# A nanobody against the MlrC C-terminal domain

The starting design was a 125-residue nanobody, modeled with its three CDR loops lying against a patch of β-strands. Its target was the microcystin LR degradation protein MlrC C-terminal domain-containing protein from Chlorogloea sp. CCALA 695.

Target sequence: MTVEIVSLSNKLTTGGTAVCKGILEFSNYSKDGETKTSLSYEGYGAAAVSLMNAGVYSNGIAIGYVDIVDRTPVFKINSFIHTGLPIVVAEEEFVMTTLG

Starting nanobody: QVQLQESGGGLVQPGGSLRLSCAASGFSLILYETGWFRQAPGKEREFVAASRAARDNTNYADSVKGRFTISTDNAKNTVYLQMNSLNSGDTAVYYCAASRQWTYGYMDPELADYWGQGTQVTVSS

The predicted pose of the binder on its target:
Amino acid sequence: MTVEIVSLSNKLTTGGTAVCKGILEFSNYSKDGETKTSLSYEGYGAAAVSLMNAGVYSNGIAIGYVDIVDRTPVFKINSFIHTGLPIVVAEEEFVMTTLG
Amino acid sequence: QVQLQESGGGLVQPGGSLRLSCAASGFSLILYETGWFRQAPGKEREFVAASRAARDNTNYADSVKGRFTISTDNAKNTVYLQMNSLNSGDTAVYYCAASRQWTYGYMDPELADYWGQGTQVTVSS
């Protein structure tokens, strides 16, 4: 799923595993145009390291599944691939990552 | 039960201030665009302000810019509208709305998933 990371916090689990949590945004495309929505996300281990290295407002491909935690959908990220292009920092513009 | 509940409306003199609250239950506002619309008698509903709490992003109708401030308290799951320098043109029923989807620009009322019941604001001398 092609996403933008809009918030990011990190910590270690009791067992010392890296954890990264926050909110991501993605686009839906229809005949009426593009809409945006968001999900909570969680990443552990190597996925958490990839998210921390990419940082807030990074664009990438999140591979994982959606789970329901306390009635809230959460995207459980198994792998995050930061797109290799310089991420356009014009946050009010929908530019380089809209290949959907 | 999913619900939006407005409060804080009332009668105020021109130049006065009011703060509207919209408490959400049954869902978390941080994943939503939330906003305020208003409707005066005999007029179409108009956009007032919207917020996307996750990005700390706000947008305002031109008629209220500089006078109104939208904010959210994620811990209380509540969105607020602080209204200052009120005038007779601000008299309306104010509605809170929440949407799981959004577009660029003003909040689209056709995308709203939930609406409050409305709260009356009356500005009179």

Residues are numbered sequentially along each chain, without an antibody numbering scheme. In CDR1, L31 packed on target L39, and its backbone hydrogen-bonded to target S38. In CDR2, A54 rested on target I23, while R55 formed salt bridges with target E4 and E25 and lay against V6 and Y57. In CDR3, R100, Q101 and W102 ran along the target strand from T35 to S38.

All structures and binding effects here were computed, and none has been tested by experiment. Every change was made in the nanobody, and each mutant was compared with the working design, the best one up to that point.

## The flanks of CDR1 and CDR3

The first mutant, S28->P/D108->R, replaced a CDR1 serine and a CDR3 aspartate, neither in steady contact with the target. It was predicted to bind more tightly and became the working design. P28 only grazed target T72 and R108 found no lasting partner, so the contacts did not explain the gain or show which change mattered.

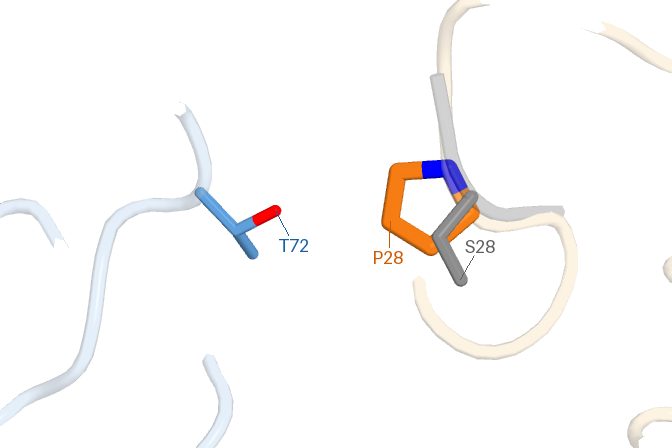
S28->P near target T72, with the old side chain in gray, the new one in orange and target residues in blue. Throughout, dashed lines are the polar contacts of just the one model drawn; only those that persist from model to model count as bonds in the text.

## CDR3 along the target strand

R100->K/Q101->R/W102->Y altered three consecutive residues. R100 had hydrogen-bonded to target T37 and the S38 backbone, and Q101 to target T35. W102 had packed on target E25 and K36 through S38, pairing its backbone with that of K36. The result was a predicted gain, and all three changes were carried forward.

Y102 kept the backbone pairing and most of the packing, and added hydrogen bonds to target E25 and S38. The nanobody's Y104 also gained a bond to E25. Meanwhile, K100 merely packed on T37, R101 touched the target lightly, and L31 lost its backbone bond. Tyrosine may have suited this spot because its ring covers the strand while its hydroxyl reaches polar groups, though its contribution was not isolated.

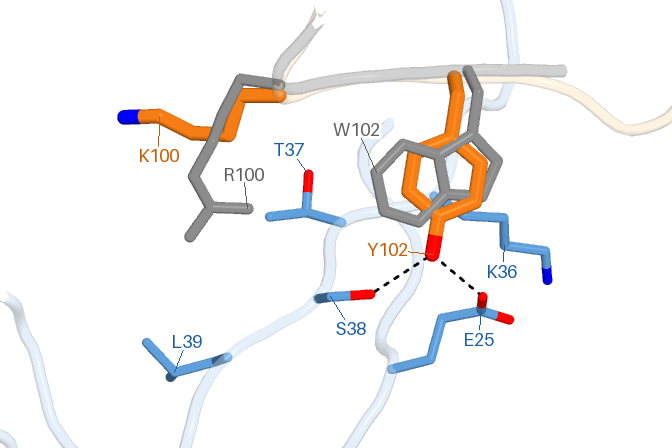
W102->Y and R100->K beside target E25 and K36 through L39.

## CDR2 at the acidic patch

R55->H replaced the arginine that bridged target E4 and E25 and packed on V6. This change was expected to reduce affinity and was dropped. H55 still lay on V6, but the salt bridges were gone. Histidine is shorter and mostly uncharged at neutral pH, so it probably lacked both the reach and the charge to engage the glutamates.

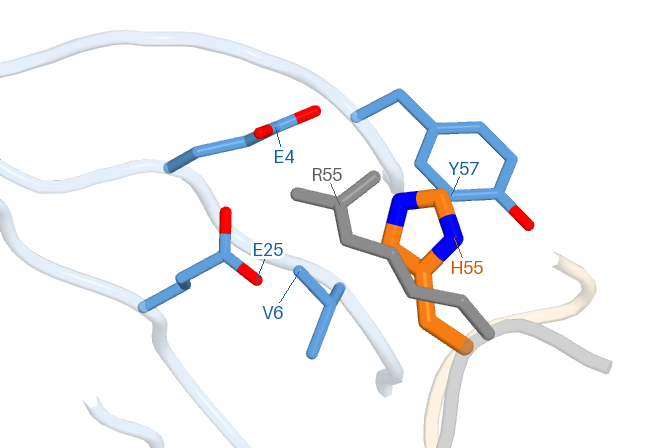
R55->H among target E4, V6, E25 and Y57.

## The ends of CDR3

S99->A/A112->V involved two residues with no steady target contact. Predicted affinity stayed about the same, and the working design was retained. Neither new side chain reached the target. Elsewhere in the loop, K100 gained a backbone hydrogen bond to target T37 and T103 slipped off target T35.

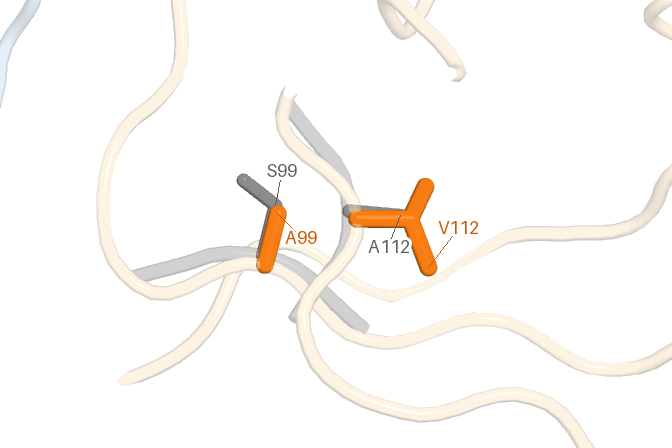
S99->A and A112->V, with no target residue close enough to be drawn.

## CDR2 on the hydrophobic patch

A54->I enlarged the side chain resting on target I23. No appreciable effect on binding was predicted, so alanine stayed. I54 reached target V6 as well as I23, and the K100 backbone bond appeared again. There seemed to be room for a larger hydrophobic group, but little reward for filling it.

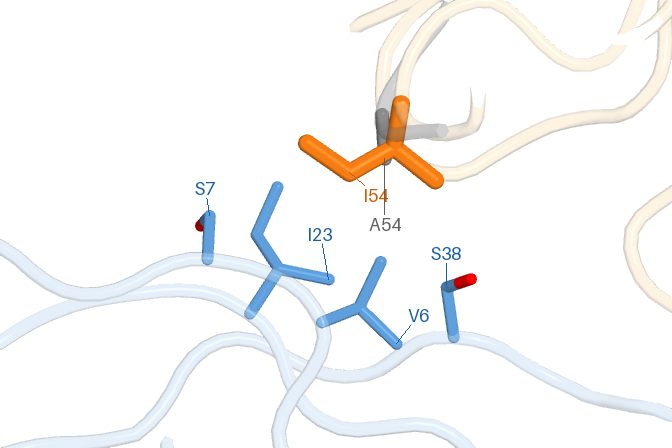
A54->I beside target V6, S7, I23 and S38.

## CDR1 and CDR3 around target S38 and E25

In the working design, L31 packed on target I23, S38 and L39, Y102 hydrogen-bonded to target E25 and S38, and R108 by then bonded to the backbone of target D32. L31->I/Y102->F/R108->Y changed all three. It was predicted to bind far more weakly and was discarded.

I31 touched only S38, perhaps because isoleucine branches closer to the backbone than leucine and presents a different shape. F102 kept the packing and backbone pairing but had no hydroxyl for E25 and S38, and Y108 lost hold of D32. Any of these could have contributed.

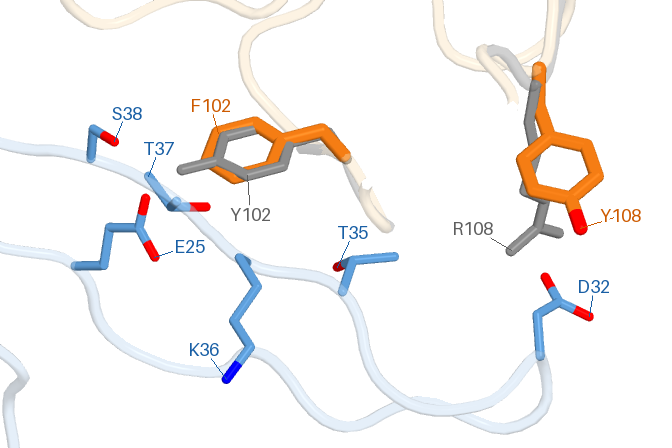
Y102->F and R108->Y with target E25, D32 and T35 through S38.

L31->F/R101->S exchanged the same leucine, along with an arginine that only brushed target N28 and T35 through T37. A large predicted loss followed, and the mutant was set aside. F31 kept leucine's partners and added target S40 and T72, while S101 still skimmed the strand. However, the neighboring I30 came away from target I23. The bulky ring may have displaced CDR1, although losing the charge at 101 could also have mattered. Touching more of the target did not ensure a better fit.

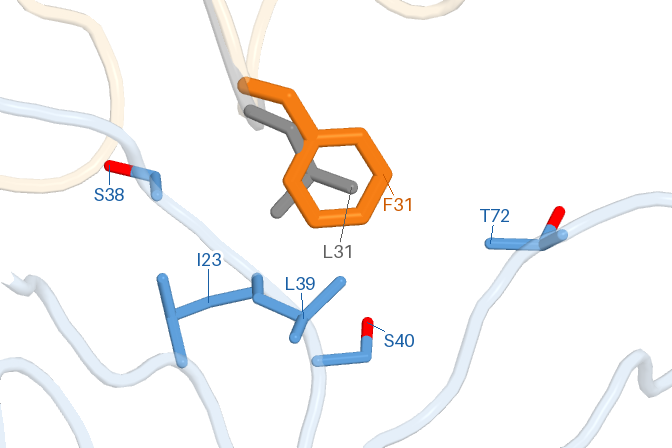
L31->F against target I23, S38, L39, S40 and T72.

Next came I30->L/T103->N/Y104->F. I30 had packed on target I23 and T103 on target T35, while Y104 had hydrogen-bonded to target E25. The combination was expected to reduce affinity and was not kept. L30 still rested on I23, but N103 only grazed target E34, and F104 had no steady contact. Removing the hydroxyl may have released the ring from E25, though the other changes could have shared the cost.

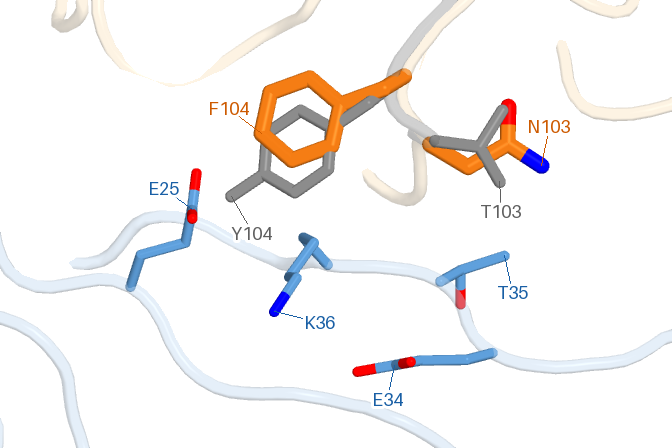
Y104->F and T103->N near target E25, E34, T35 and K36.

R101->Y/Y102->F/Y104->H replaced the loosely placed arginine and both tyrosines that bonded to target E25. This mutant was predicted to bind more weakly, leaving the working design in place. Y101 packed on target T35 and F102 stayed paired with K36, but neither F102 nor H104 bonded to E25. Small shifts also brought R55 against E25, traded K100's packing on T37 for a backbone bond, and lifted T103 off T35. The missing tyrosine hydroxyls were a plausible cause of the loss.

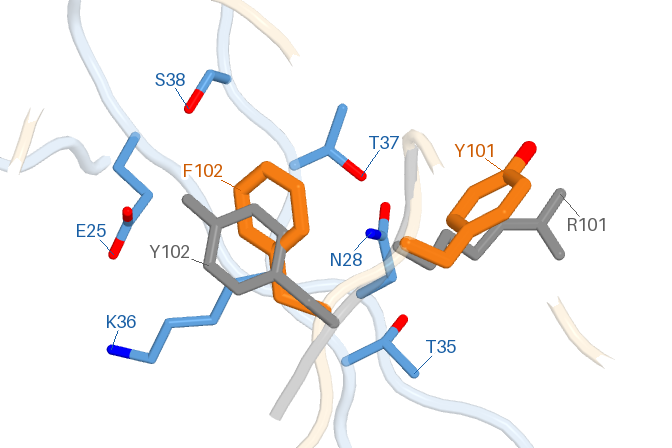
Y102->F and R101->Y with target E25, N28 and T35 through S38.

L31->N/Y102->F/R108->P returned to the leucine on target I23, S38 and L39, the tyrosine bonded to E25 and S38, and the arginine bonded to the D32 backbone. Predicted affinity fell sharply, and the changes were rejected. The mutant could not be placed reliably on the target, so its contacts could not be read. In general, asparagine is a poor match for hydrophobic neighbors, and proline restricts a loop's shape, but neither effect could be confirmed here.

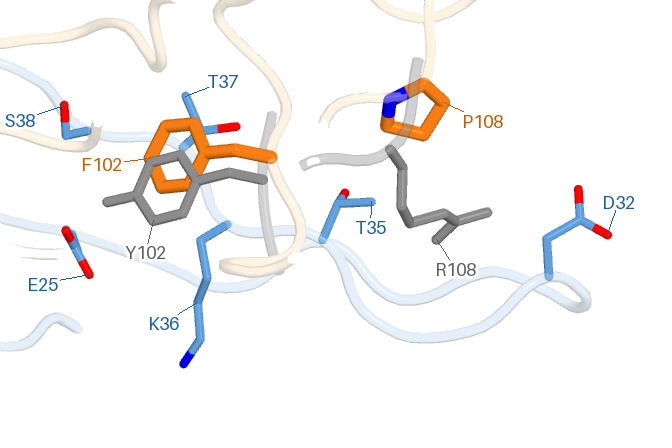
Y102->F and R108->P with target E25, D32 and T35 through S38.

L31->I/R101->T/Y102->R altered that leucine and tyrosine again, together with the arginine brushing target N28 and T35 through T37. It was expected to reduce affinity greatly and was dropped. Once more, no dependable binding arrangement emerged. Arginine might seem a natural partner for target E25, but in this combination it apparently could not make up for what was removed.

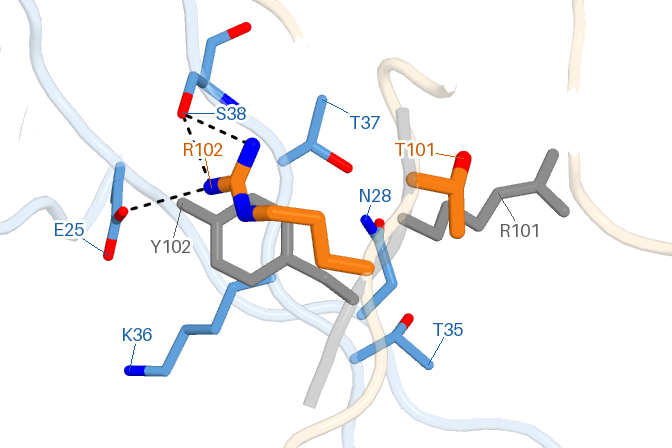
Y102->R and R101->T with target E25, N28 and T35 through S38.

## The rim of the interface

P28->V replaced a proline that by this stage had no steady target contact. Binding was predicted to be essentially unchanged, and proline was retained. V28 also stayed clear of the target, and the K100 backbone bond to target T37 reappeared. Proline's rigidity therefore did not seem essential here.

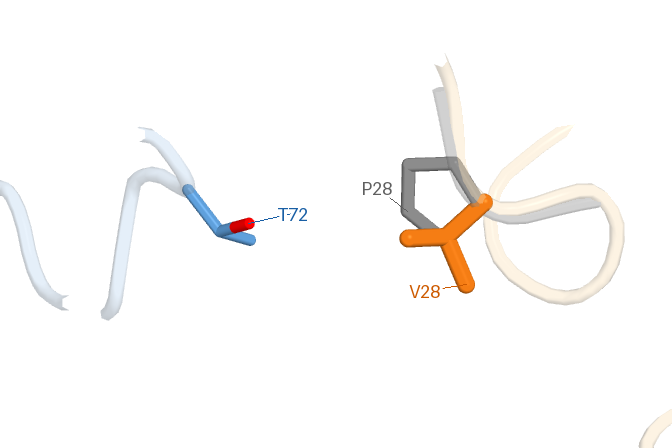
P28->V near target T72.

R101->K swapped one positive side chain for another at the position skimming target N28 and T35 through T37. With neither a gain nor a loss predicted, arginine remained. K101 made the same light contacts, and K100 again bonded to T37 through its backbone. Either long, basic residue appeared acceptable.

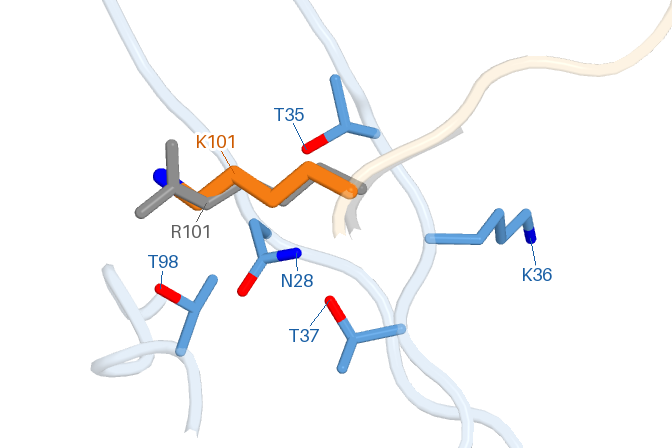
R101->K near target N28, T35, K36, T37 and T98.

## Loop positions away from the target

R52->L replaced a CDR2 arginine that had no steady contact with the target. The change was expected to enhance affinity, and this mutant became the working design. L52 made no lasting contact either. In CDR3, Y104 now packed on target E25, K100 gained its backbone bond to T37, and T103 left T35. The last two shifts had also occurred without any predicted benefit. Leucine may have helped the loops settle, but any such effect was indirect and remained uncertain.

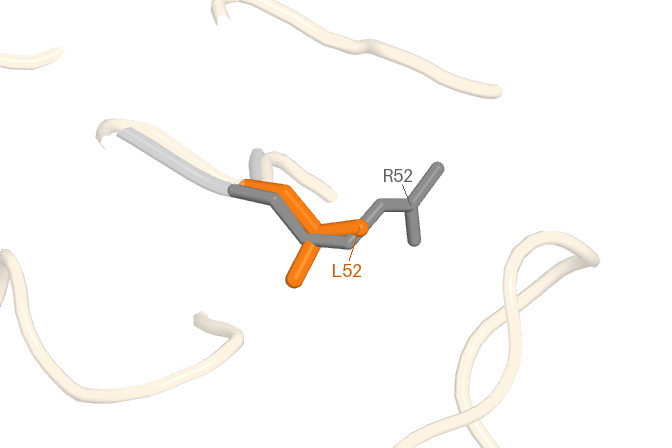
R52->L, with no target residue close enough to be drawn.

S99->A, now made alone, removed the hydroxyl from a serine lacking steady target contact. Predicted affinity held level, and serine was kept. A99 did not engage the target, suggesting that either small residue would serve.

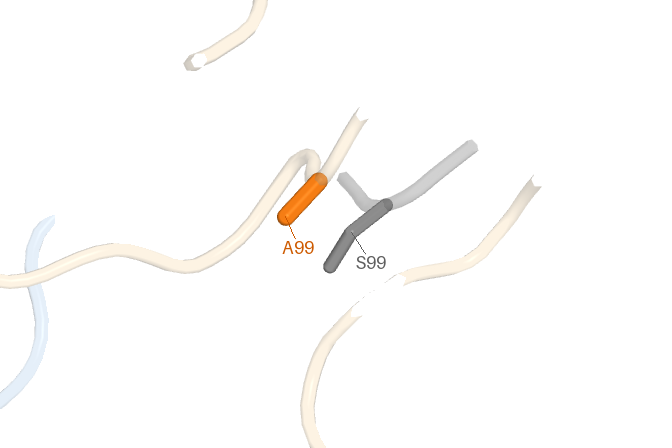
S99->A, with no target residue within drawing range.

E110->S removed a negative charge from another CDR3 position without a steady target partner. The mutant was predicted to bind about as tightly as the working design and was not adopted. S110 likewise stayed off the target, so this charge seemed to matter little.

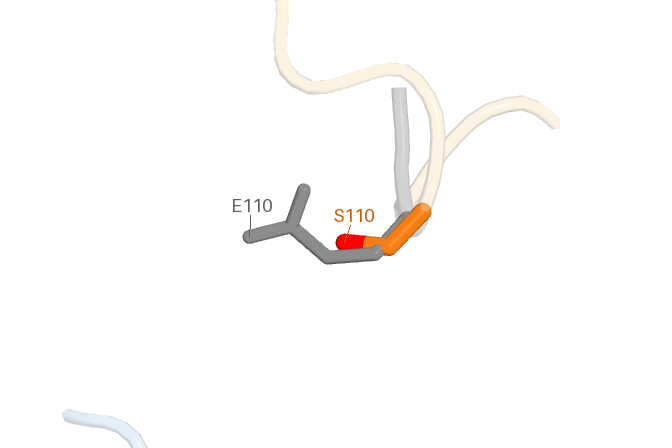
E110->S, with no target residue near enough to be shown.

## The complete interface

The best design was the R52->L mutant, which carried S28->P/R52->L/R100->K/Q101->R/W102->Y/D108->R relative to the start. It was predicted to bind far more tightly than the starting nanobody, although its modeled interface was only moderately certain.

Final nanobody: QVQLQESGGGLVQPGGSLRLSCAASGFPLILYETGWFRQAPGKEREFVAASLAARDNTNYADSVKGRFTISTDNAKNTVYLQMNSLNSGDTAVYYCAASKRYTYGYMRPELADYWGQGTQVTVSS

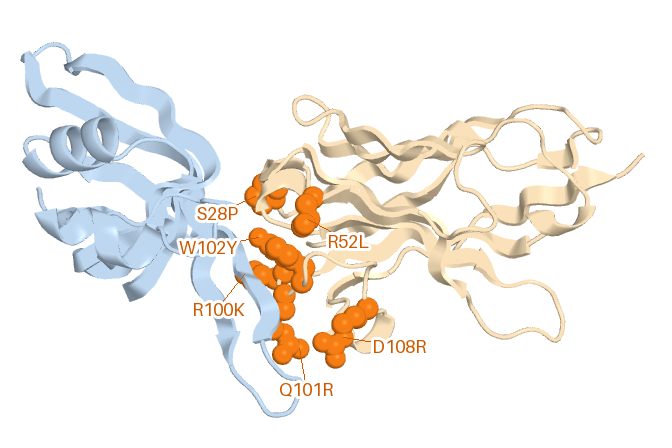
The whole final complex, with the target in pale blue, the nanobody in pale orange and side chains that differ from the start as orange spheres.

The predictions favored a long, positive side chain at nanobody position 55 to bridge target E4 and E25. In CDR3, they favored tyrosines at 102 and 104, with rings on target E25 and K36 and hydrogen bonds to E25. Y102 also bonded to target S38, while the backbones of Y102 and K100 held the target strand at K36 and T37. Around target I23, they favored aliphatic packing from I30, L31 and A54, with L31 also covering S38 and L39. Leucine was preferred to arginine at 52 despite making no steady contact, whereas positions 28, 54, 99, 101, 110 and 112 tolerated some variation.

The predictions argued against histidine at 55, against giving up the tyrosine hydroxyls, and against replacing L31 with a β-branched, aromatic or polar residue. Every large predicted loss included a change at L31. Only the warning about position 55 rested on a single change, however, and the others were inferred from combinations.